A tryptophan on one of the target's helices marked this binding site, which also took in a leucine-rich helical face and neighbouring loops. The target was a bacterial methylated-DNA--[protein]-cysteine S-methyltransferase, a DNA repair protein, and the binder was a 116-residue nanobody. All structures and binding outcomes described here were computed, and none was measured.

Target sequence: MVSYQRIYRVVRRIPQGRVATYGQVASLAGLAGHARQVGYALHALPDGTIVPWHRVVNAAGRISARATPGGDLVQRLLLEREGIRLDARGRVSLDQVRWKPRARVGAG

Starting nanobody sequence: EVQLVESGGGLVQAGGSLRLSCAASGSVSNIIAMGWYRQAPGKQRVVVASIISDGSTYYSNSVKGRFTISRDNAKNTVYLQMNSLKPEDTAVYYCWLMKSPSRHYWGQGTQVTVSS

Predicted complex (target, then binder):
Amino acid sequence: MVSYQRIYRVVRRIPQGRVATYGQVASLAGLAGHARQVGYALHALPDGTIVPWHRVVNAAGRISARATPGGDLVQRLLLEREGIRLDARGRVSLDQVRWKPRARVGAG
Amino acid sequence: EVQLVESGGGLVQAGGSLRLSCAASGSVSNIIAMGWYRQAPGKQRVVVASIISDGSTYYSNSVKGRFTISRDNAKNTVYLQMNSLKPEDTAVYYCWLMKSPSRHYWGQGTQVTVSS
Repeated sequence: MVSYQRIYRVVRRIPQGRVATYGQVASLAGLAGHARQVGYALHALPDGTIVPWHRVVNAAGRISARATPGGDLVQRLLLEREGIRLDARGRVSLDQVRWKPRARVGAG
Repeated sequence: EVQLVESGGGLVQAGGSLRLSCAASGSVSNIIAMGWYRQAPGKQRVVVASIISDGSTYYSNSVKGRFTISRDNAKNTVYLQMNSLKPEDTAVYYCWLMKSPSRHYWGQGTQVTVSS
């Protein structure tokens, strides 16, 4: 879908060691208010993707449980290997690690 | 499609050791993670150990220090070395493999029984 391509382009920009929220990704992709679309797009990613889906967290900074078991654990491991600390509840400190892009933001 | 075949389960006395193996075949490129889960009778399936493609590992608190996960990338095989086994480790152990956020695969399971 065209909107998925926009979402993937935004997610690819998230630097290693940083995270973005679903709402932030949606806004930067020109889909403000449609954070669910980000979740659907990341779920639809194919095998071998280079899109860093693990760098997307919810508004509280928590990694999201998926319908399929084990995905949240893999997300934690991938973030920890980038030097991001998660608490016992799977939450990062957004104040410390949220991506703050300097480039022009389209609709946002 | 991916097929996962577990082996190495069985009956062992408390304090003993077992080594589980899980061979992946089929479409085995681009594996993000492999791991082991277990399900005791009447309980939910829970993670035991996982290993991601860069070799980083996770262990549940109940097995940390006693179990070791490892992977032979050339054979697409994951192992679980289980030492100092306890009766509470009794469960069906399932191999698990993740290729994408939505594509996960499970083995049929191997029974591990630890007698006191």

Residues were numbered sequentially along each chain, not by an antibody scheme. In the starting model, the binder's CDR2 lay against the target's Leu73, Leu77 and Leu78, while CDR1 touched target Gly48 and Val74. CDR3 reached across the target's His43, Asp47, Trp53, the Thr68 to Gly70 loop and the adjoining helix. Each design was made from, and compared with, the best one so far, called the working design.

Y58W, in CDR2, was predicted to be neutral. The binder's tyrosine had rested against target Leu73 and Leu77, and tryptophan covered the same pair. Either aromatic ring appeared to suit this nonpolar surface, and the starting sequence remained the working design.

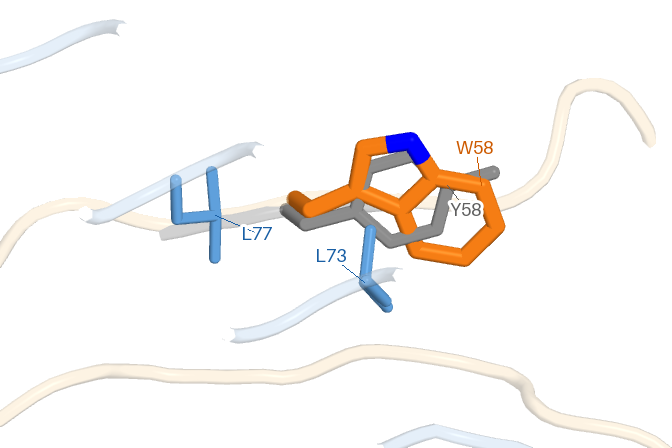
Y58W beside target Leu73 and Leu77, with the old side chain in gray, the new one in orange and target residues in blue. These views use one predicted model apiece and draw its polar contacts as dashes; a bond that most other predictions lack is treated as absent in the text.

W96Q + S102T, both in CDR3, gave a far poorer predicted binder. Binder Trp96 had lain over target Gly70 and Val74, whereas glutamine found no stable partner. Thr102 kept the serine's contact with target His43 and its hydrogen bond to that residue's backbone. The binder's Tyr37 now reached target Gly70, but its Met98 left target Gly71 and its His104 lost a hydrogen bond to the backbone of target Pro69. Removal of the large ring was the more plausible cause, although the edits were not separated. Neither was kept.

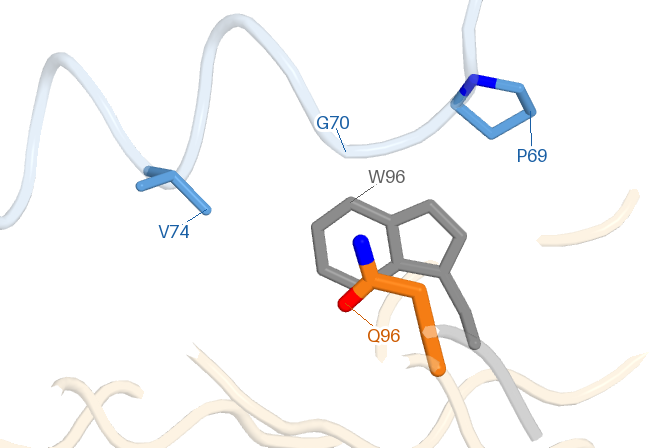
The W96Q edit with target Pro69, Gly70 and Val74.

With M98L + S102I, also in CDR3, the design was much less likely to bind, by the model. Binder Met98 had contacted target Trp53, Gly71 and Val74, and binder Ser102 had bonded to the backbone of target His43. The edited nanobody could not be placed reliably, so no new contacts could be read. Branched leucine may have fitted less well than flexible methionine, or isoleucine may have cost a polar contact, or both. The pair was discarded.

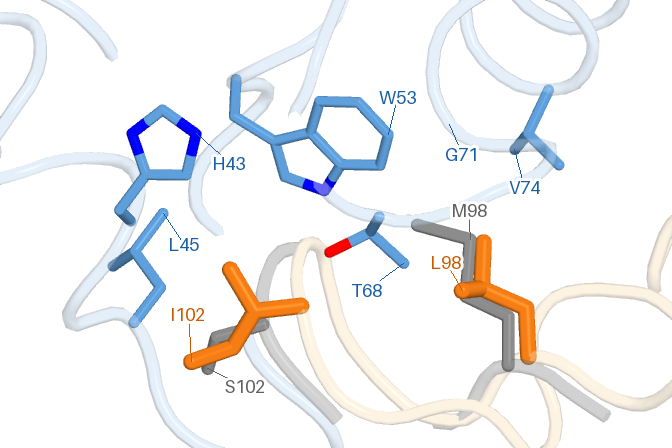
M98L and S102I among target His43, Leu45, Trp53, Thr68, Gly71 and Val74.

K99R, in CDR3, ranked lower and was dropped. Like the lysine, the arginine lay against target Asp47 and formed a salt bridge with it, and binder Asp54 gained a contact with target Arg81. These contacts did not explain the decline, but preserving the positive charge was evidently not enough.

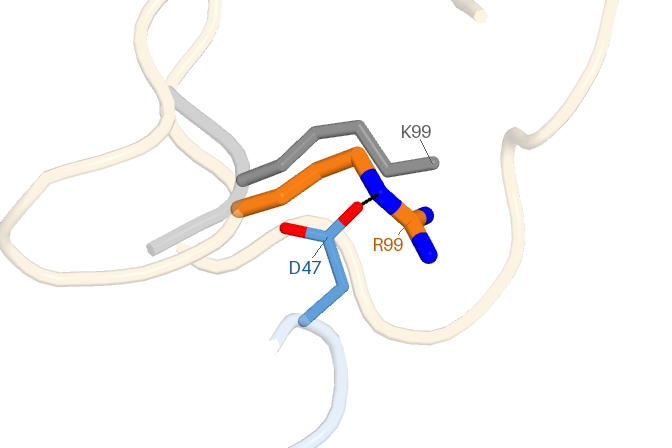
K99R next to target Asp47.

The CDR3 pair K99Y + R103N was predicted to be deleterious. Both original residues had formed salt bridges with target Asp47. Tyrosine still touched the aspartate and asparagine hydrogen-bonded to it, but the charge pairing was gone. Nearby, the backbone of binder Pro101 gained a hydrogen bond to target Thr68, and binder His104 exchanged its hydrogen bond to target Pro69 for simple contact. Neutral side chains seemed to be weaker partners for the exposed carboxylate, though the share of each edit was unknown. The working design was unchanged.

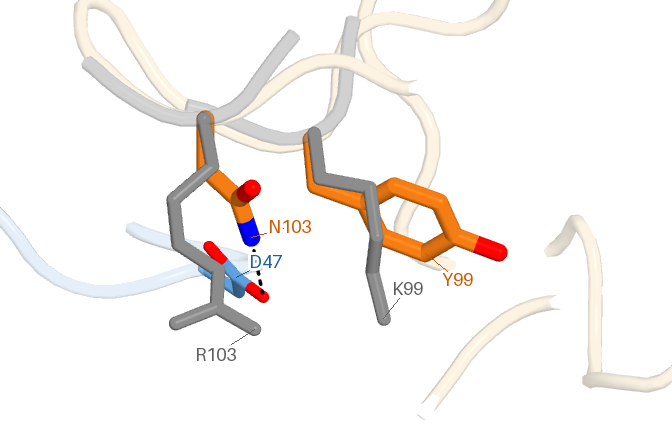
K99Y and R103N around target Asp47.

T57V left the ranking essentially where it was. This CDR2 position only grazed target Leu77, whether it held threonine or the similarly shaped valine. Exchanging a hydroxyl for a methyl group probably mattered little so far from the target, and the edit was not adopted.

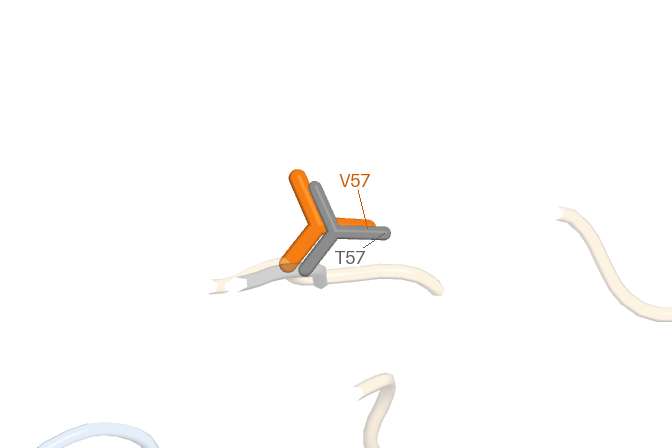
T57V, with no target residue near enough to be drawn.

Y58I produced a poorer predicted binder. Isoleucine retained the tyrosine's contacts with target Leu73 and Leu77 and also reached target Arg76. Since tryptophan had been tolerated here, the likely requirement was a broad aromatic face over the leucines, which hydrophobicity alone did not replace. Tyrosine stayed.

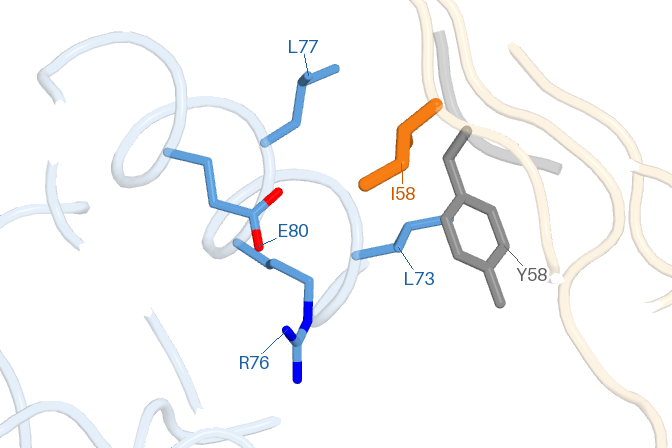
Y58I with target Leu73, Arg76, Leu77 and Glu80.

S102N was also predicted to be deleterious. The binder's serine had hydrogen-bonded to the backbone of target His43, and asparagine still touched that histidine and bonded to it, though no longer to its backbone. The short hydroxyl side chain may have fitted this part of CDR3 better than the longer amide. The edit was set aside.

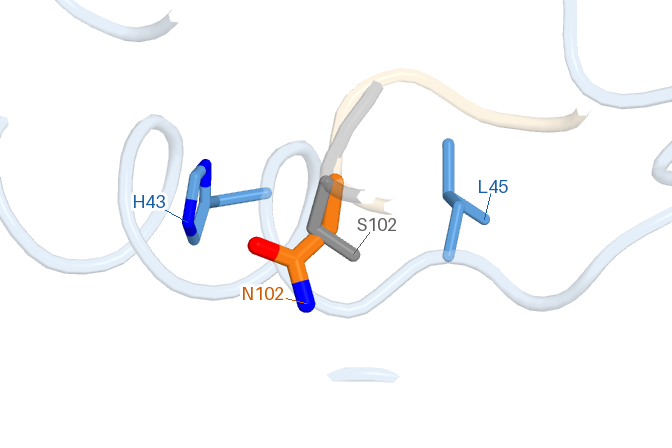
S102N near target His43 and Leu45.

P101L, in CDR3, gave a better predicted binder. Proline had touched only target Trp53, while leucine extended to target Leu42 and His43 as well, and its backbone hydrogen-bonded to target Thr68. The longer nonpolar side chain probably filled the space beside the tryptophan more completely. Replacing proline also frees a backbone NH and loosens the loop's geometry. The hydrogen bond to the backbone of target Pro69 passed from binder His104 to binder Trp96, and binder Asn30 gained a contact with target Asp47. This became the working design.

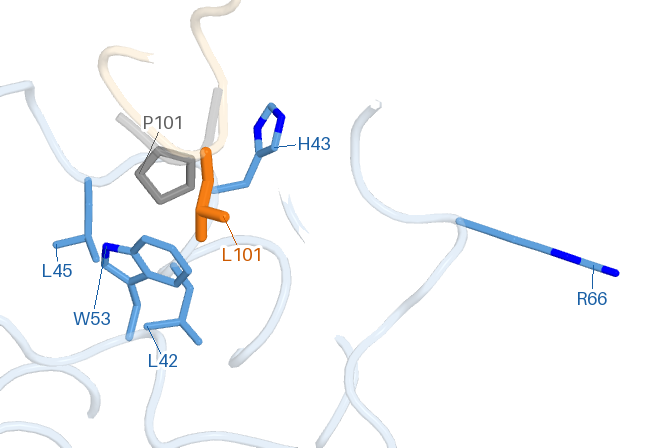
P101L among target Leu42, His43, Leu45, Trp53 and Arg66.

D54A + Y58W, both in CDR2, ranked higher than the P101L design. There, binder Asp54 had formed a salt bridge with target Arg81, and alanine kept the contact without the charge. Trp58 covered target Leu73 and Leu77, as tyrosine had. Binder Ala33 regained its contact with target Val74, while binder Asn30 left target Asp47. The earlier neutral result for Y58W hinted at a role for the alanine, but that comparison had a different background and D54A was never tried alone. The contacts did not clearly explain the gain, although the salt bridge proved dispensable in this combination. Both edits were carried into the working design.

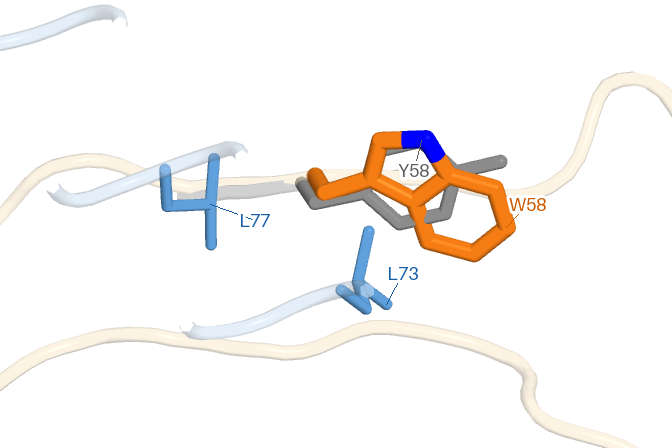
The Y58W edit against target Leu73 and Leu77.

S50T made no appreciable difference to predicted binding. The CDR2 serine had been at the margin of target Leu73 and Leu77, and threonine's extra methyl group brought it into contact with Leu77. Binder Ser102 also recovered its hydrogen bond to the backbone of target His43. There appeared to be room for a slightly larger residue but little to gain from it, and serine was retained.

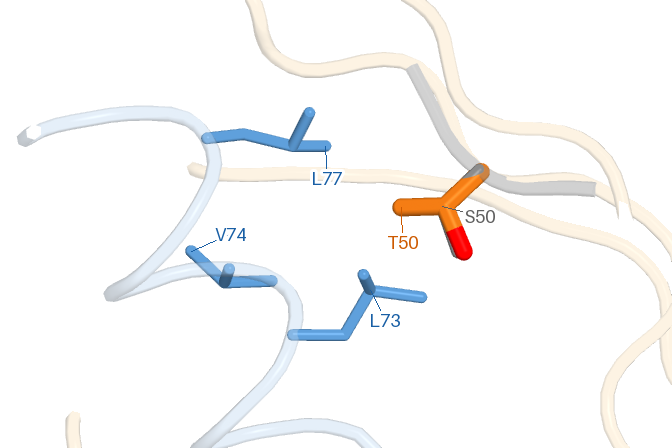
S50T with target Leu73, Val74 and Leu77.

W96Y made the design less likely to bind, by the model. Tyrosine preserved the tryptophan's contact with target Pro69 and the hydrogen bond to its backbone, but did not reach target Gly70 or Val74. New contacts from binder Asn30 to target Asp47 and from binder Ser50 to target Leu73 did not compensate. Together with the earlier glutamine design, this suggested that the full indole ring was needed to span the target's loop and helix. Trp96 was kept.

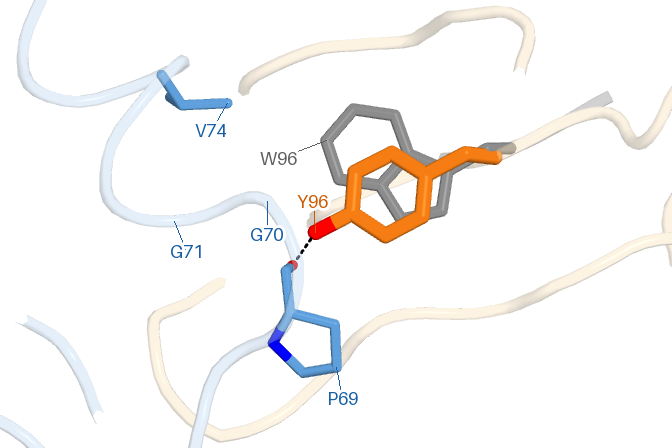
W96Y beside target Pro69, Gly70, Gly71 and Val74.

H104Y, in CDR3, ranked about level with the working design. Histidine and tyrosine both lay against target Thr68 and Pro69. Either flat ring seemed adequate for this loop surface, so the edit was not taken forward.

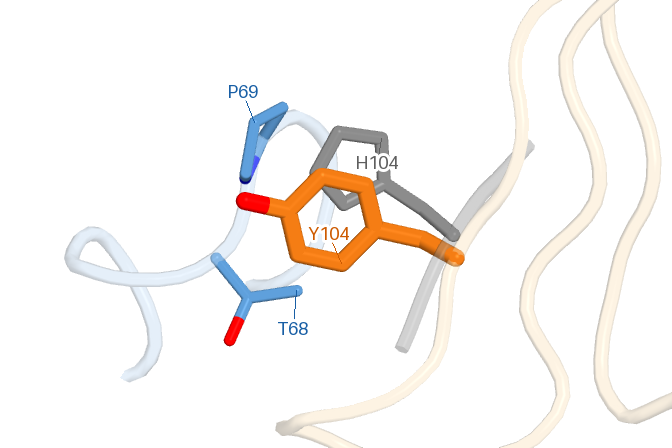
H104Y next to target Thr68 and Pro69.

S50R + K99D, in CDR2 and CDR3 respectively, was predicted to be strongly deleterious. Binder Ser50 had skimmed target Leu73 and Leu77, and binder Lys99 had paired with target Asp47, but the new design yielded no trustworthy model of the complex. Arginine would put a bulky charge beside the leucines, and aspartate would turn a salt bridge into a repulsion. Either could have been responsible, and both were rejected.

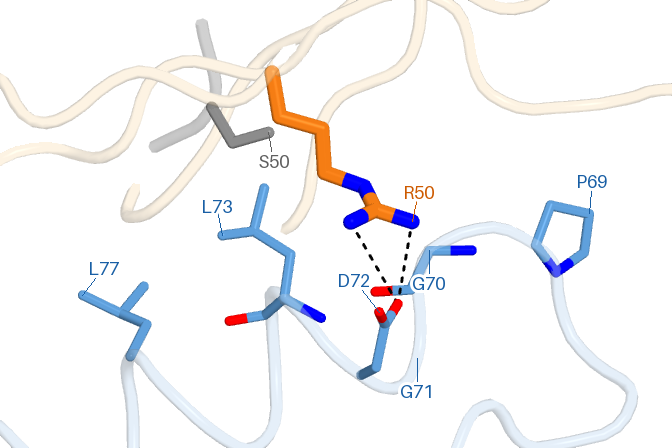
The S50R edit with target Pro69, Gly70, Gly71, Asp72, Leu73 and Leu77.

I52L, in CDR2, was predicted to be neutral. Leucine maintained the isoleucine's contacts with target Leu77 and Leu78 and added target Arg81. Binder Ser56 also reached that arginine and binder Asn30 touched target Asp47, while binder Ala33 lost target Val74. The patch apparently accepted either aliphatic shape, and isoleucine remained.

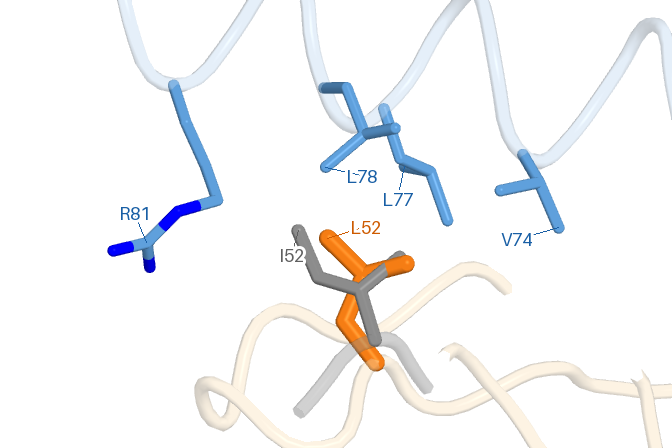
I52L among target Val74, Leu77, Leu78 and Arg81.

I52N, at the same position, ranked far lower and was discarded. The isoleucine had sat against target Leu77 and Leu78, and with asparagine the model could not settle on a binding arrangement. Asparagine is close in size to the tolerated leucine, so the likely problem was a polar amide facing a hydrophobic patch.

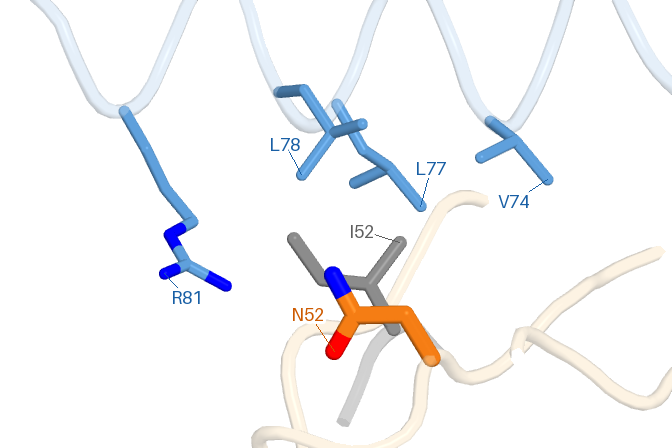
I52N among target Val74, Leu77, Leu78 and Arg81.

With S56D, the design was about as likely to bind as before, by the model. The CDR2 serine had only brushed target Leu77 and Arg81, whereas aspartate met the arginine and formed a salt bridge. An ion pair at the edge of an interface often recovers little more than the cost of displacing water, which would also fit the dispensability of binder Asp54. The working design stood.

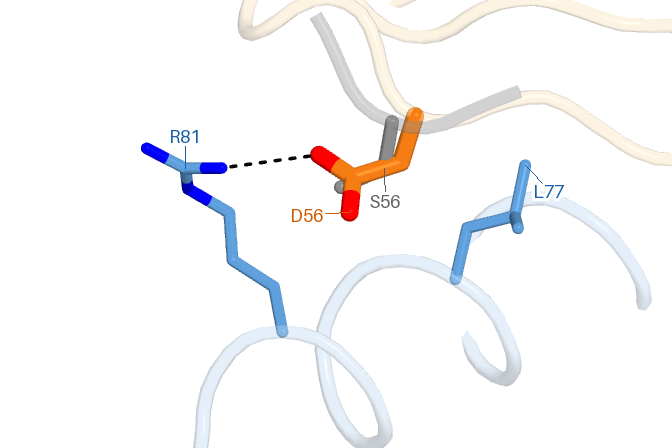
S56D near target Leu77 and Arg81.

I32Y + S102H, in CDR1 and CDR3, gave a poorer predicted binder. Binder Ile32 had been at the fringe of target Trp53 and Val74, and tyrosine lay against Trp53 and hydrogen-bonded to it. Binder Ser102 had only lightly touched target His43 and Thr68, and histidine formed hydrogen bonds with both. Binder Ser100 also bonded to target Asp47. However, the binder's Ala33 and Trp96 both lost target Val74, suggesting that the added bulk shifted the nanobody away from the helix. Neither edit could be blamed individually, and neither was kept.

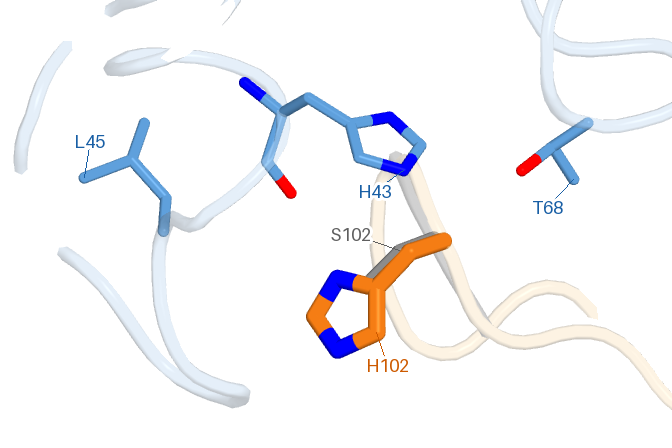
The S102H edit with target His43, Leu45 and Thr68.

The best design overall was D54A + Y58W + P101L. It was a far better predicted binder than the starting nanobody, and its interface was modelled with confidence.

Final nanobody sequence: EVQLVESGGGLVQAGGSLRLSCAASGSVSNIIAMGWYRQAPGKQRVVVASIISAGSTWYSNSVKGRFTISRDNAKNTVYLQMNSLKPEDTAVYYCWLMKSLSRHYWGQGTQVTVSS

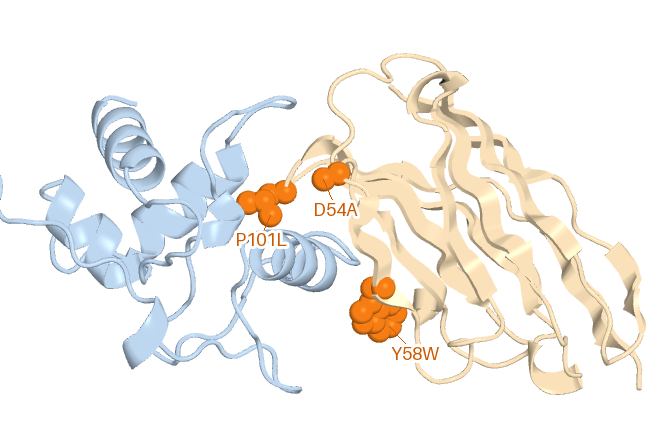
The final complex, with the target in pale blue, the binder in pale orange and the side chains that differ from the start as orange spheres.

Overall, the predictions favored close nonpolar coverage of the target's helices. On the binder, this meant an aliphatic residue at position 52 against target Leu77 and Leu78, an aromatic ring at 58 over target Leu73 and Leu77, and tryptophan at 96 spanning target Pro69, Gly70 and Val74. Around target Trp53, they favored leucine at binder position 101, alongside Met98, which was only ever replaced in a paired edit. Target Asp47 was best served by the binder's Lys99 and Arg103. Serine was the preferred residue at binder position 102, and either histidine or tyrosine suited 104.

The predictions disfavored a polar residue at binder position 52, smaller replacements for Trp96, a nonaromatic residue at 58 and even arginine in place of Lys99. Designs that removed or reversed the charges facing target Asp47, or put a large charged residue at binder position 50, also ranked lower, though these edits came in pairs. Salt bridges to target Arg81 brought no evident predicted benefit, and extra hydrogen bonds did not make up for lost contact with target Val74.